Mutating a nanobody against COX assembly mitochondrial protein

The target was COX assembly mitochondrial protein from Mesangiospermae: MEEVGRDRTGCENLQRALSECHQRFGPGATRDAACRHLNRALAECLVSFVCPEESEAVRTLCGSGGTRLKRSQCQQAQLSLSVCISSHQPD

The starting nanobody, numbered sequentially along its chain, was: QVQLVESGGGLVQAGGSLRLSCAASGSISSFDVMGWYRQAPGKQRELVATINSGGLAAYADSVKGRFTISRDNAKNTVYLQMNSLKPEDTAVYYCRHVLFDRIGLRWYWGQGTQVTVSS

Co-folded model of the target and the binder:
């Protein structure tokens, strides 16, 4: 049973792509390496749906090179995202 | 299927230390946040600490400076070092993992381990 909300964000293309990638390889390190970029892309897409404000803050604040202020803001955004992800209650 | 098994709880006197462990069975998550929550009798479950895959940790204000979360990726295990324990730290401690699955993010709770701090 799919979790509520996953299909509303356009992540369906990534879910399909990852499934197709997994069909090309048997389980193991080769599959993990070949499909890693799709795993990461899908995880980022789904996290942006579950924790949209926190995900946007990370994208915005962690995308630039490192002034001290920007690194501090990025770190705080990452902490906020981690707390939001951990505290989410899908039931 | 992932199972989370906590250990390290018990009875300790105020000022003492305990180290909790939570081992996750199964494959390593490609996107995971690990953490600890606690629930005292008659109270709501509350966040204690979280740590992301890069090692960045967050703590509840009530435990900052006394508790340290860490992770061992080779063992797929998260730890909570609890120092300077107080009676108000008495609770059931639950580990919380967030794992990435092909169909979505997955959230898991452990069964809990009792920590009791006597005065």

Every structure and binding effect described here was computed, and none was measured.

1. After F31->V, the binder was predicted to match the starting design in affinity. In CDR1, F31 had rested against target A43, whereas valine found no steady partner, and binder V33 also lost target S82. Those contacts seemed dispensable, but the starting design remained the incumbent.

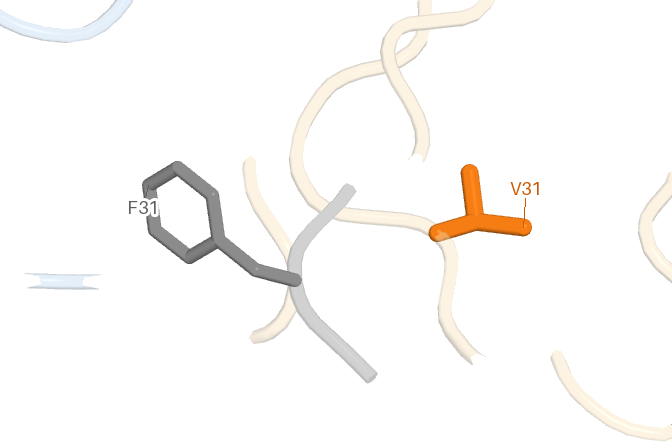
F31->V with the old binder overlaid on the new pose, the old side chain gray and the new one orange; target residues, blue in close-ups, are too distant to appear. These views use one predicted model apiece and draw its polar contacts as dashes; only those that persist from model to model count as bonds in the text.

2. The candidate with F31->Y, A58->V, R96->K and F100->W showed a large predicted loss in affinity. In CDR3, R96 had hydrogen-bonded to the backbone of target S86 and H88, and F100 had lain against target L18, N39, L42 and A43. No reliable pose emerged, so no single mutation could be blamed.

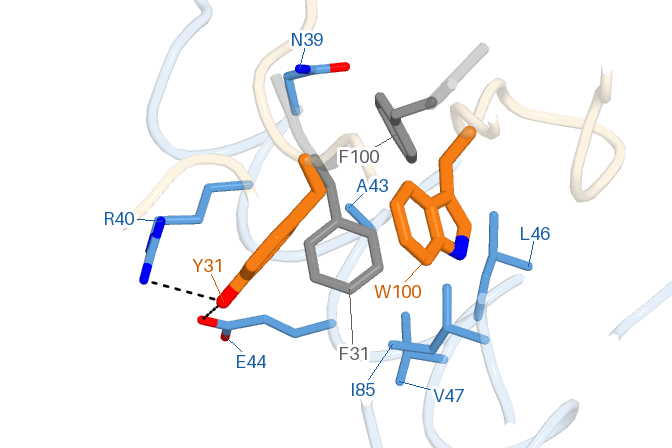
F100->W and F31->Y with target residues including N39, A43, V47 and I85.

3. Next came N52->S with I103->P, predicted to reduce binding sharply. In CDR2, N52 had only grazed target S82, while the backbone of I103 in CDR3 had hydrogen-bonded to target Q15. Proline lacks an amide hydrogen and restricts a loop, which may have mattered, but the complex was too uncertain to tell.

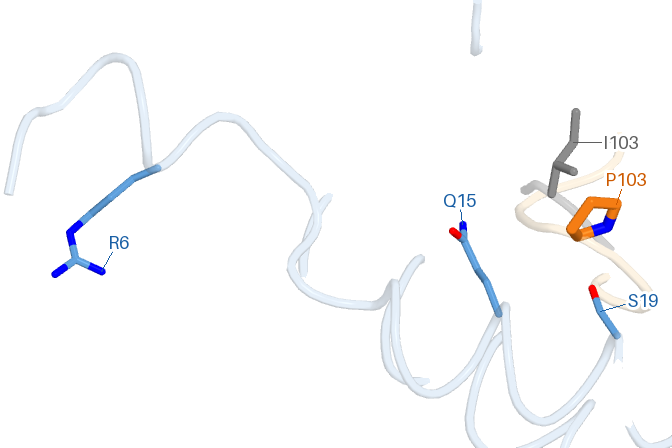
I103->P with target R6, Q15 and S19.

4. In predicted binding, N52->Q with G104->S was a step backward. The longer glutamine gained a hydrogen bond to target S82, and serine, like glycine, just brushed target L46. Binder F100 picked up target L46, while binder V33 lost target I85. An added hydrogen bond evidently did not guarantee a better design.

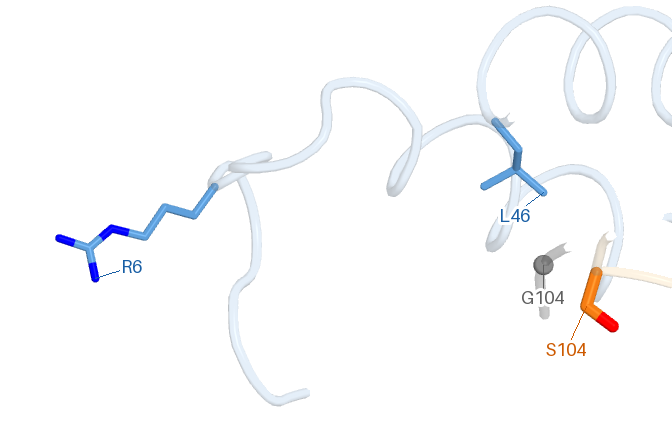
G104->S with target R6 and L46.

5. Versus the incumbent, the candidate with L56->V and R106->N was predicted to be much the weaker binder. L56 in CDR2 had nestled against Q75, Q78 and L79 on a target helix, and R106 had skimmed target E3. The shorter valine perhaps could not reach that helix, though without a trustworthy pose this stayed a guess.

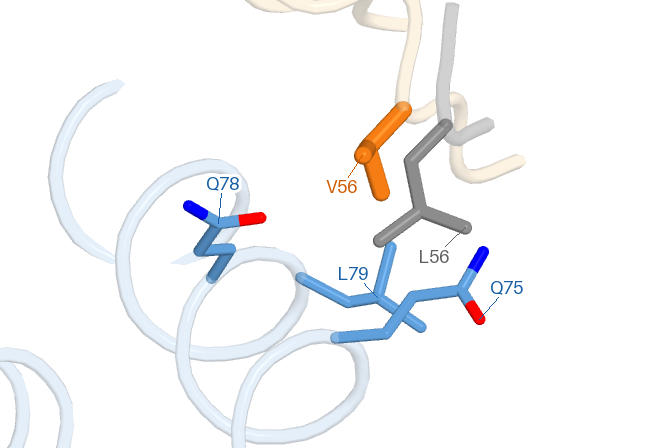
L56->V with target Q75, Q78 and L79.

6. After F100->Y, the model gave parity in affinity with the incumbent. Tyrosine kept target A43 but gave up L18, N39 and L42, while the backbone of binder R102 gained a hydrogen bond to target Q15. That exchange may have evened out, and the mutation was not kept.

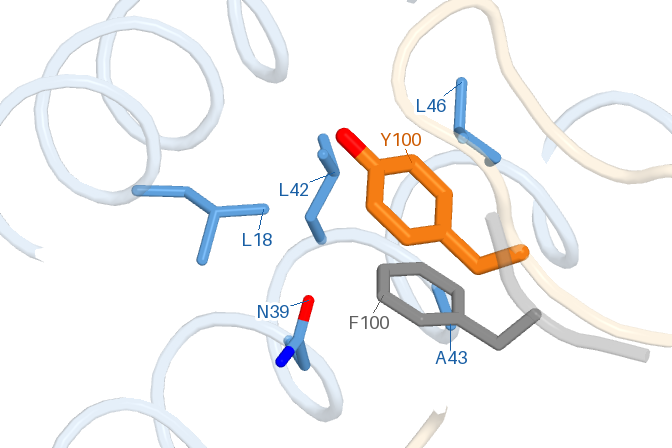
F100->Y with target L18, N39, L42, A43 and L46.

7. F100->L, modelled against the target, gave a gain in affinity. Leucine held on to target N39, L42 and A43 and let go of L18. A branched hydrophobic side chain may have settled more easily on this largely nonpolar helical surface, although the contacts alone did not explain the gain. This candidate became the incumbent.

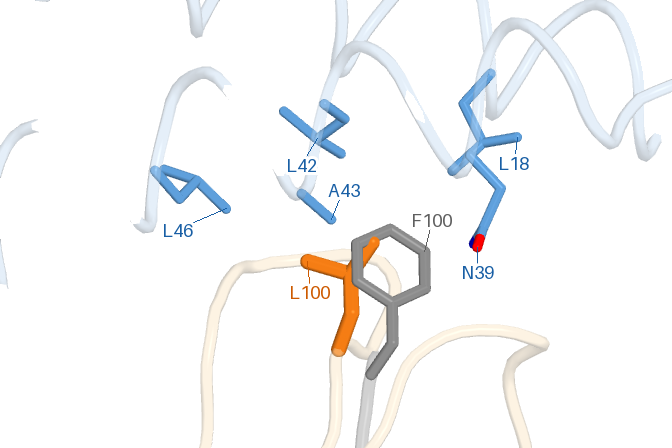
F100->L with target L18, N39, L42, A43 and L46.

8. For V33->I, the prediction was essentially no effect on binding. Both side chains at this CDR1 position leaned on target S82 and I85. The extra carbon apparently fitted but reached nothing new, so valine stayed.

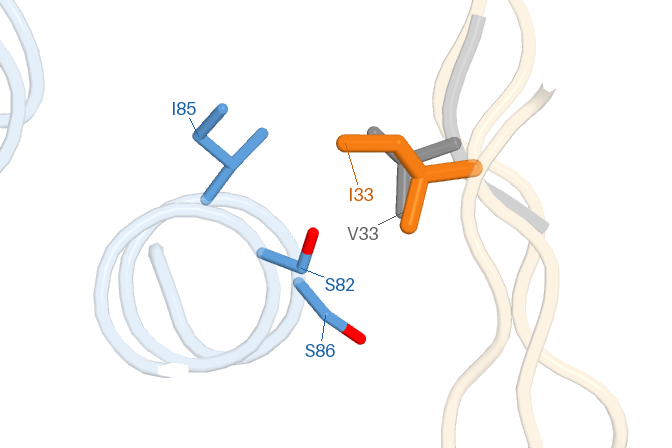
V33->I with target S82, I85 and S86.

9. In terms of computed binding, I103->G with G104->S was an improvement over the incumbent. Glycine preserved the backbone hydrogen bond to target Q15, which needed no side chain, and position 104 still only skirted target Q15 and L46. The contacts left the gain unexplained, though moving the flexible glycine may have eased the loop's shape. Both mutations were carried forward, including the serine that had been part of a losing pair in candidate 4.

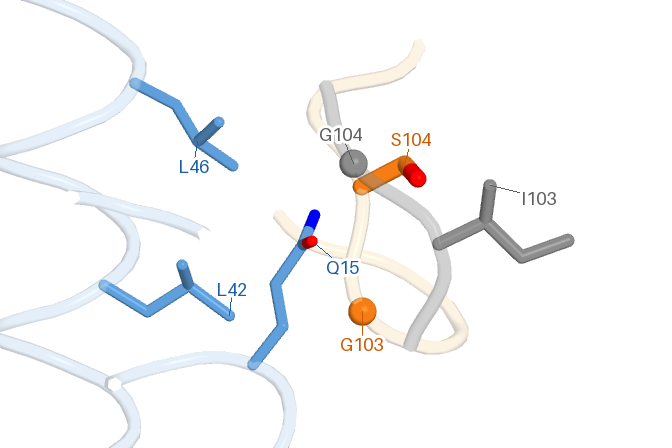
I103->G and G104->S with target Q15, L42 and L46.

10. The candidate with N52->T, A57->S, A58->I and L100->F was expected to bind far more weakly than the incumbent. The three CDR2 positions kept their contacts around target Q78, L79 and S82, and phenylalanine added target L46. Elsewhere, binder V33 lost target I85, and hydrogen bonds disappeared between framework Y37 and target S87 and between binder G103 and target Q15. The combination may have shifted the binder, but no mutation was isolated.

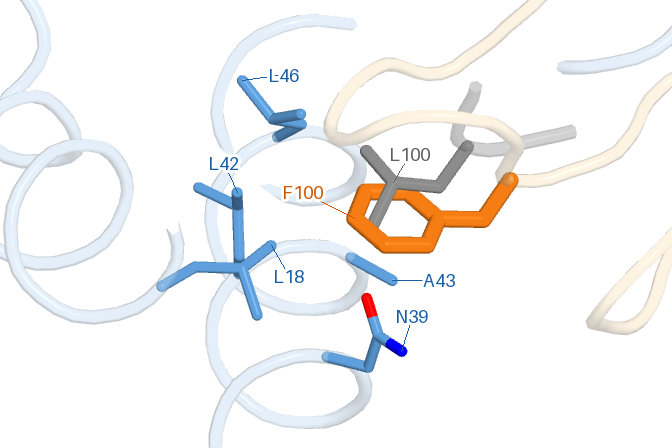
L100->F with target L18, N39, L42, A43 and L46.

11. After D101->E, predicted affinity stayed level with the incumbent's. Neither acid made a lasting contact with the target, so lengthening this CDR3 side chain presumably had little to act on. Aspartate was retained.

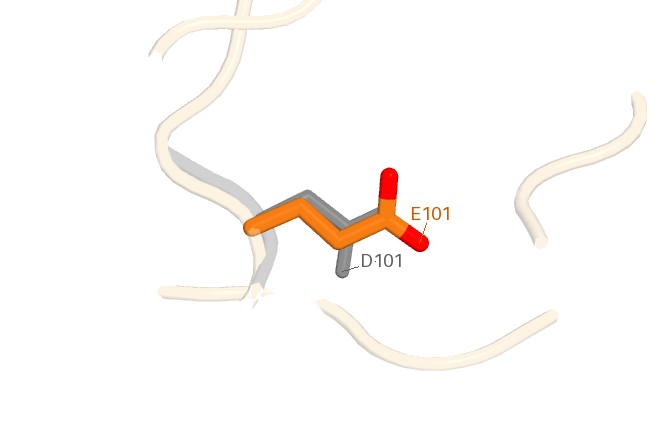
D101->E, with no target residue near enough to draw.

12. V33->I with L105->D produced a steep loss in modelled affinity. L105 in CDR3 had covered the hydrophobic target residues L46 and V47, and the candidate could not be placed with confidence. Since V33->I had been neutral on an earlier incumbent, suspicion fell on the aspartate, whose charge would be costly to bury against that patch.

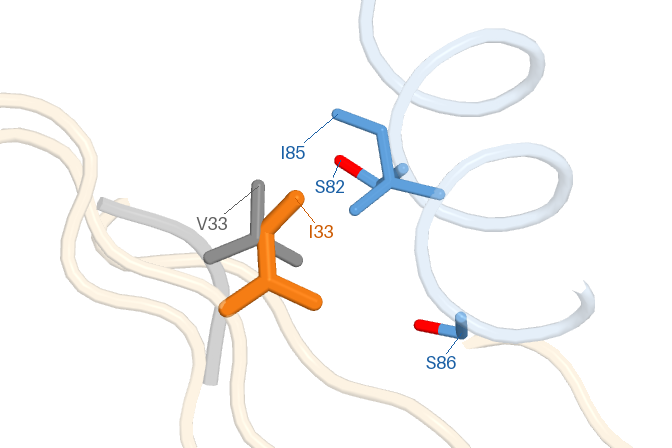
V33->I with target S82, I85 and S86.

13. Then came D101->E with R102->D, predicted to leave binding about where it was. Neither position engaged the target steadily before or after, which probably explained why even a charge reversal passed unnoticed. The incumbent stood.

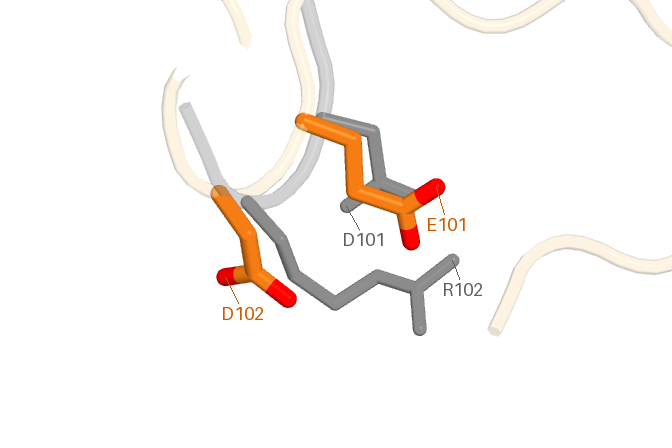
R102->D and D101->E, with no target residue close enough to show.

14. For predicted binding, S53->L, R96->Q, L100->F and R102->D together were a step forward. Position 53 stayed clear of the target. Q96 gave up arginine's hydrogen bond to target H88 but lay against S86, bonding to both its backbone and its side chain. F100 added target L46, and D102 formed a salt bridge with target R6, which also came near the like charge of binder R106. Binder F31 lost target A43, V33 lost target I85, and Y37 lost a hydrogen bond to target S87. All four mutations entered the incumbent, and none could be credited alone, particularly as L100->F and R102->D had appeared earlier in candidates that brought no gain.

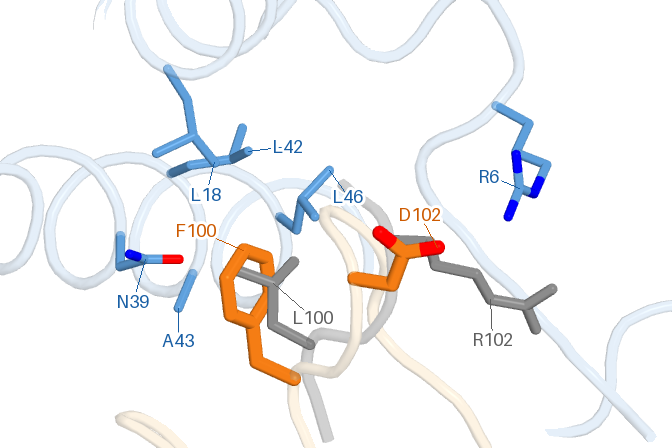
L100->F and R102->D with target residues including R6, L42, A43 and L46.

15. Relative to that incumbent, the candidate with F31->M and W107->Q was modelled as a far weaker binder. F31 had by now settled against target V47 and I85. W107 in CDR3 had spanned target E2, V4, V50 and H88, with hydrogen bonds to the backbone of E2 and I85. No credible pose was found. Glutamine probably could not replace so broad a ring, although methionine may have contributed too.

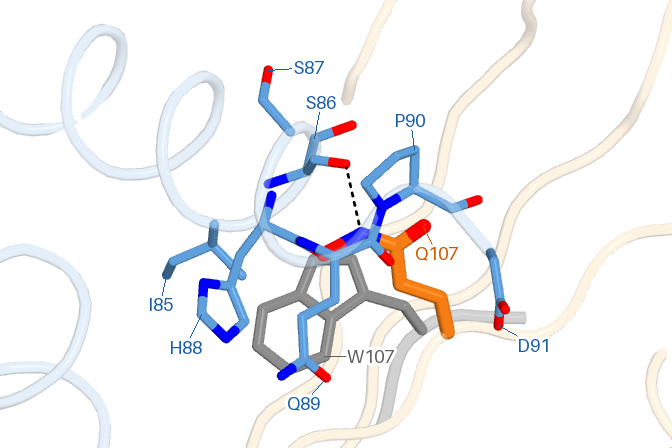
W107->Q with target residues I85 through D91.

16. After F100->E and R106->H, the binder showed a predicted loss in affinity. Glutamate kept target L42 and A43 but lost N39 and L46. Histidine surrendered arginine's contact with target M1 and its salt bridge to E3, while also ending the like-charge approach to R6. Framework Y37 and L47 lost target S87 and V83, respectively. Either the charge on a nonpolar surface or the missing salt bridge could have been responsible, and the incumbent remained.

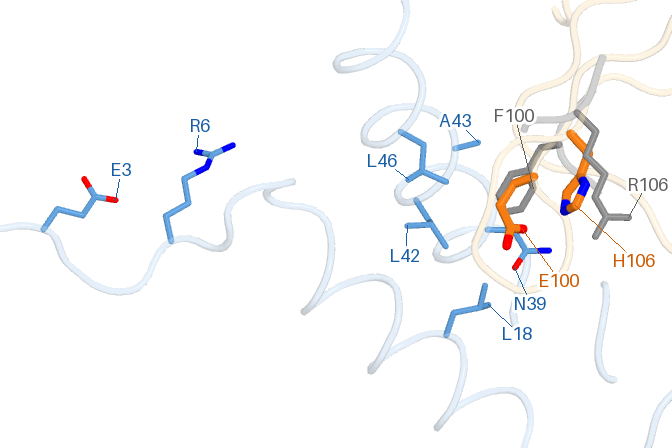
F100->E and R106->H with target residues including E3, R6, L42 and A43.

The best design was candidate 14, predicted to bind far better than the start and with a confidently modelled interface. It carried S53->L, R96->Q, R102->D, I103->G and G104->S, with position 100 back at phenylalanine: QVQLVESGGGLVQAGGSLRLSCAASGSISSFDVMGWYRQAPGKQRELVATINLGGLAAYADSVKGRFTISRDNAKNTVYLQMNSLKPEDTAVYYCQHVLFDDGSLRWYWGQGTQVTVSS

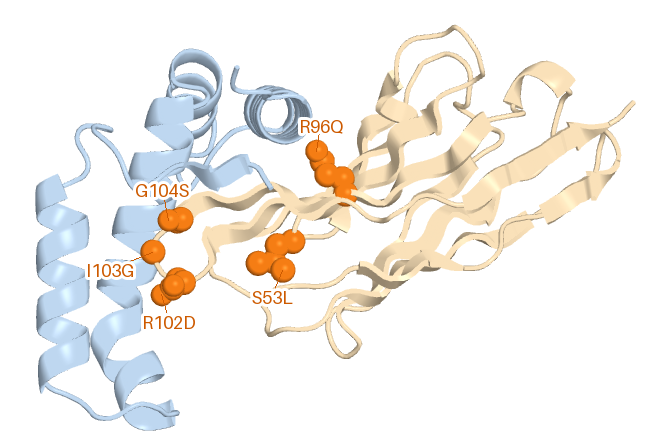
The final complex, with the target pale blue, the binder pale orange and side chains that differ from the start as orange spheres.

For this target, the predictions favored hydrophobic cover of its helices. That meant leucine or phenylalanine at binder position 100 over target L42 and A43, leucine at 105 over L46 and V47, and tryptophan at 107 against V4, V50 and H88. Binder L56 and L47 covered the helix running from target Q75 to V83, with V33 on S82, and F31 and V98 on I85.

Polar partners suited the edges. Binder Y37 and Q96 hydrogen-bonded to target S86, while D102 and R106 paired with target R6 and E3. Binder S104 also bonded to E3, and the backbone of L105 and W107 to the target's strand at V4 and E2. Positions 31, 33 and 101 tolerated the single substitutions tried.

The predictions argued against acids at 100 or 105, proline at 103, and smaller side chains at 56, 106 or 107, though each of these warnings came from a candidate with more than one mutation.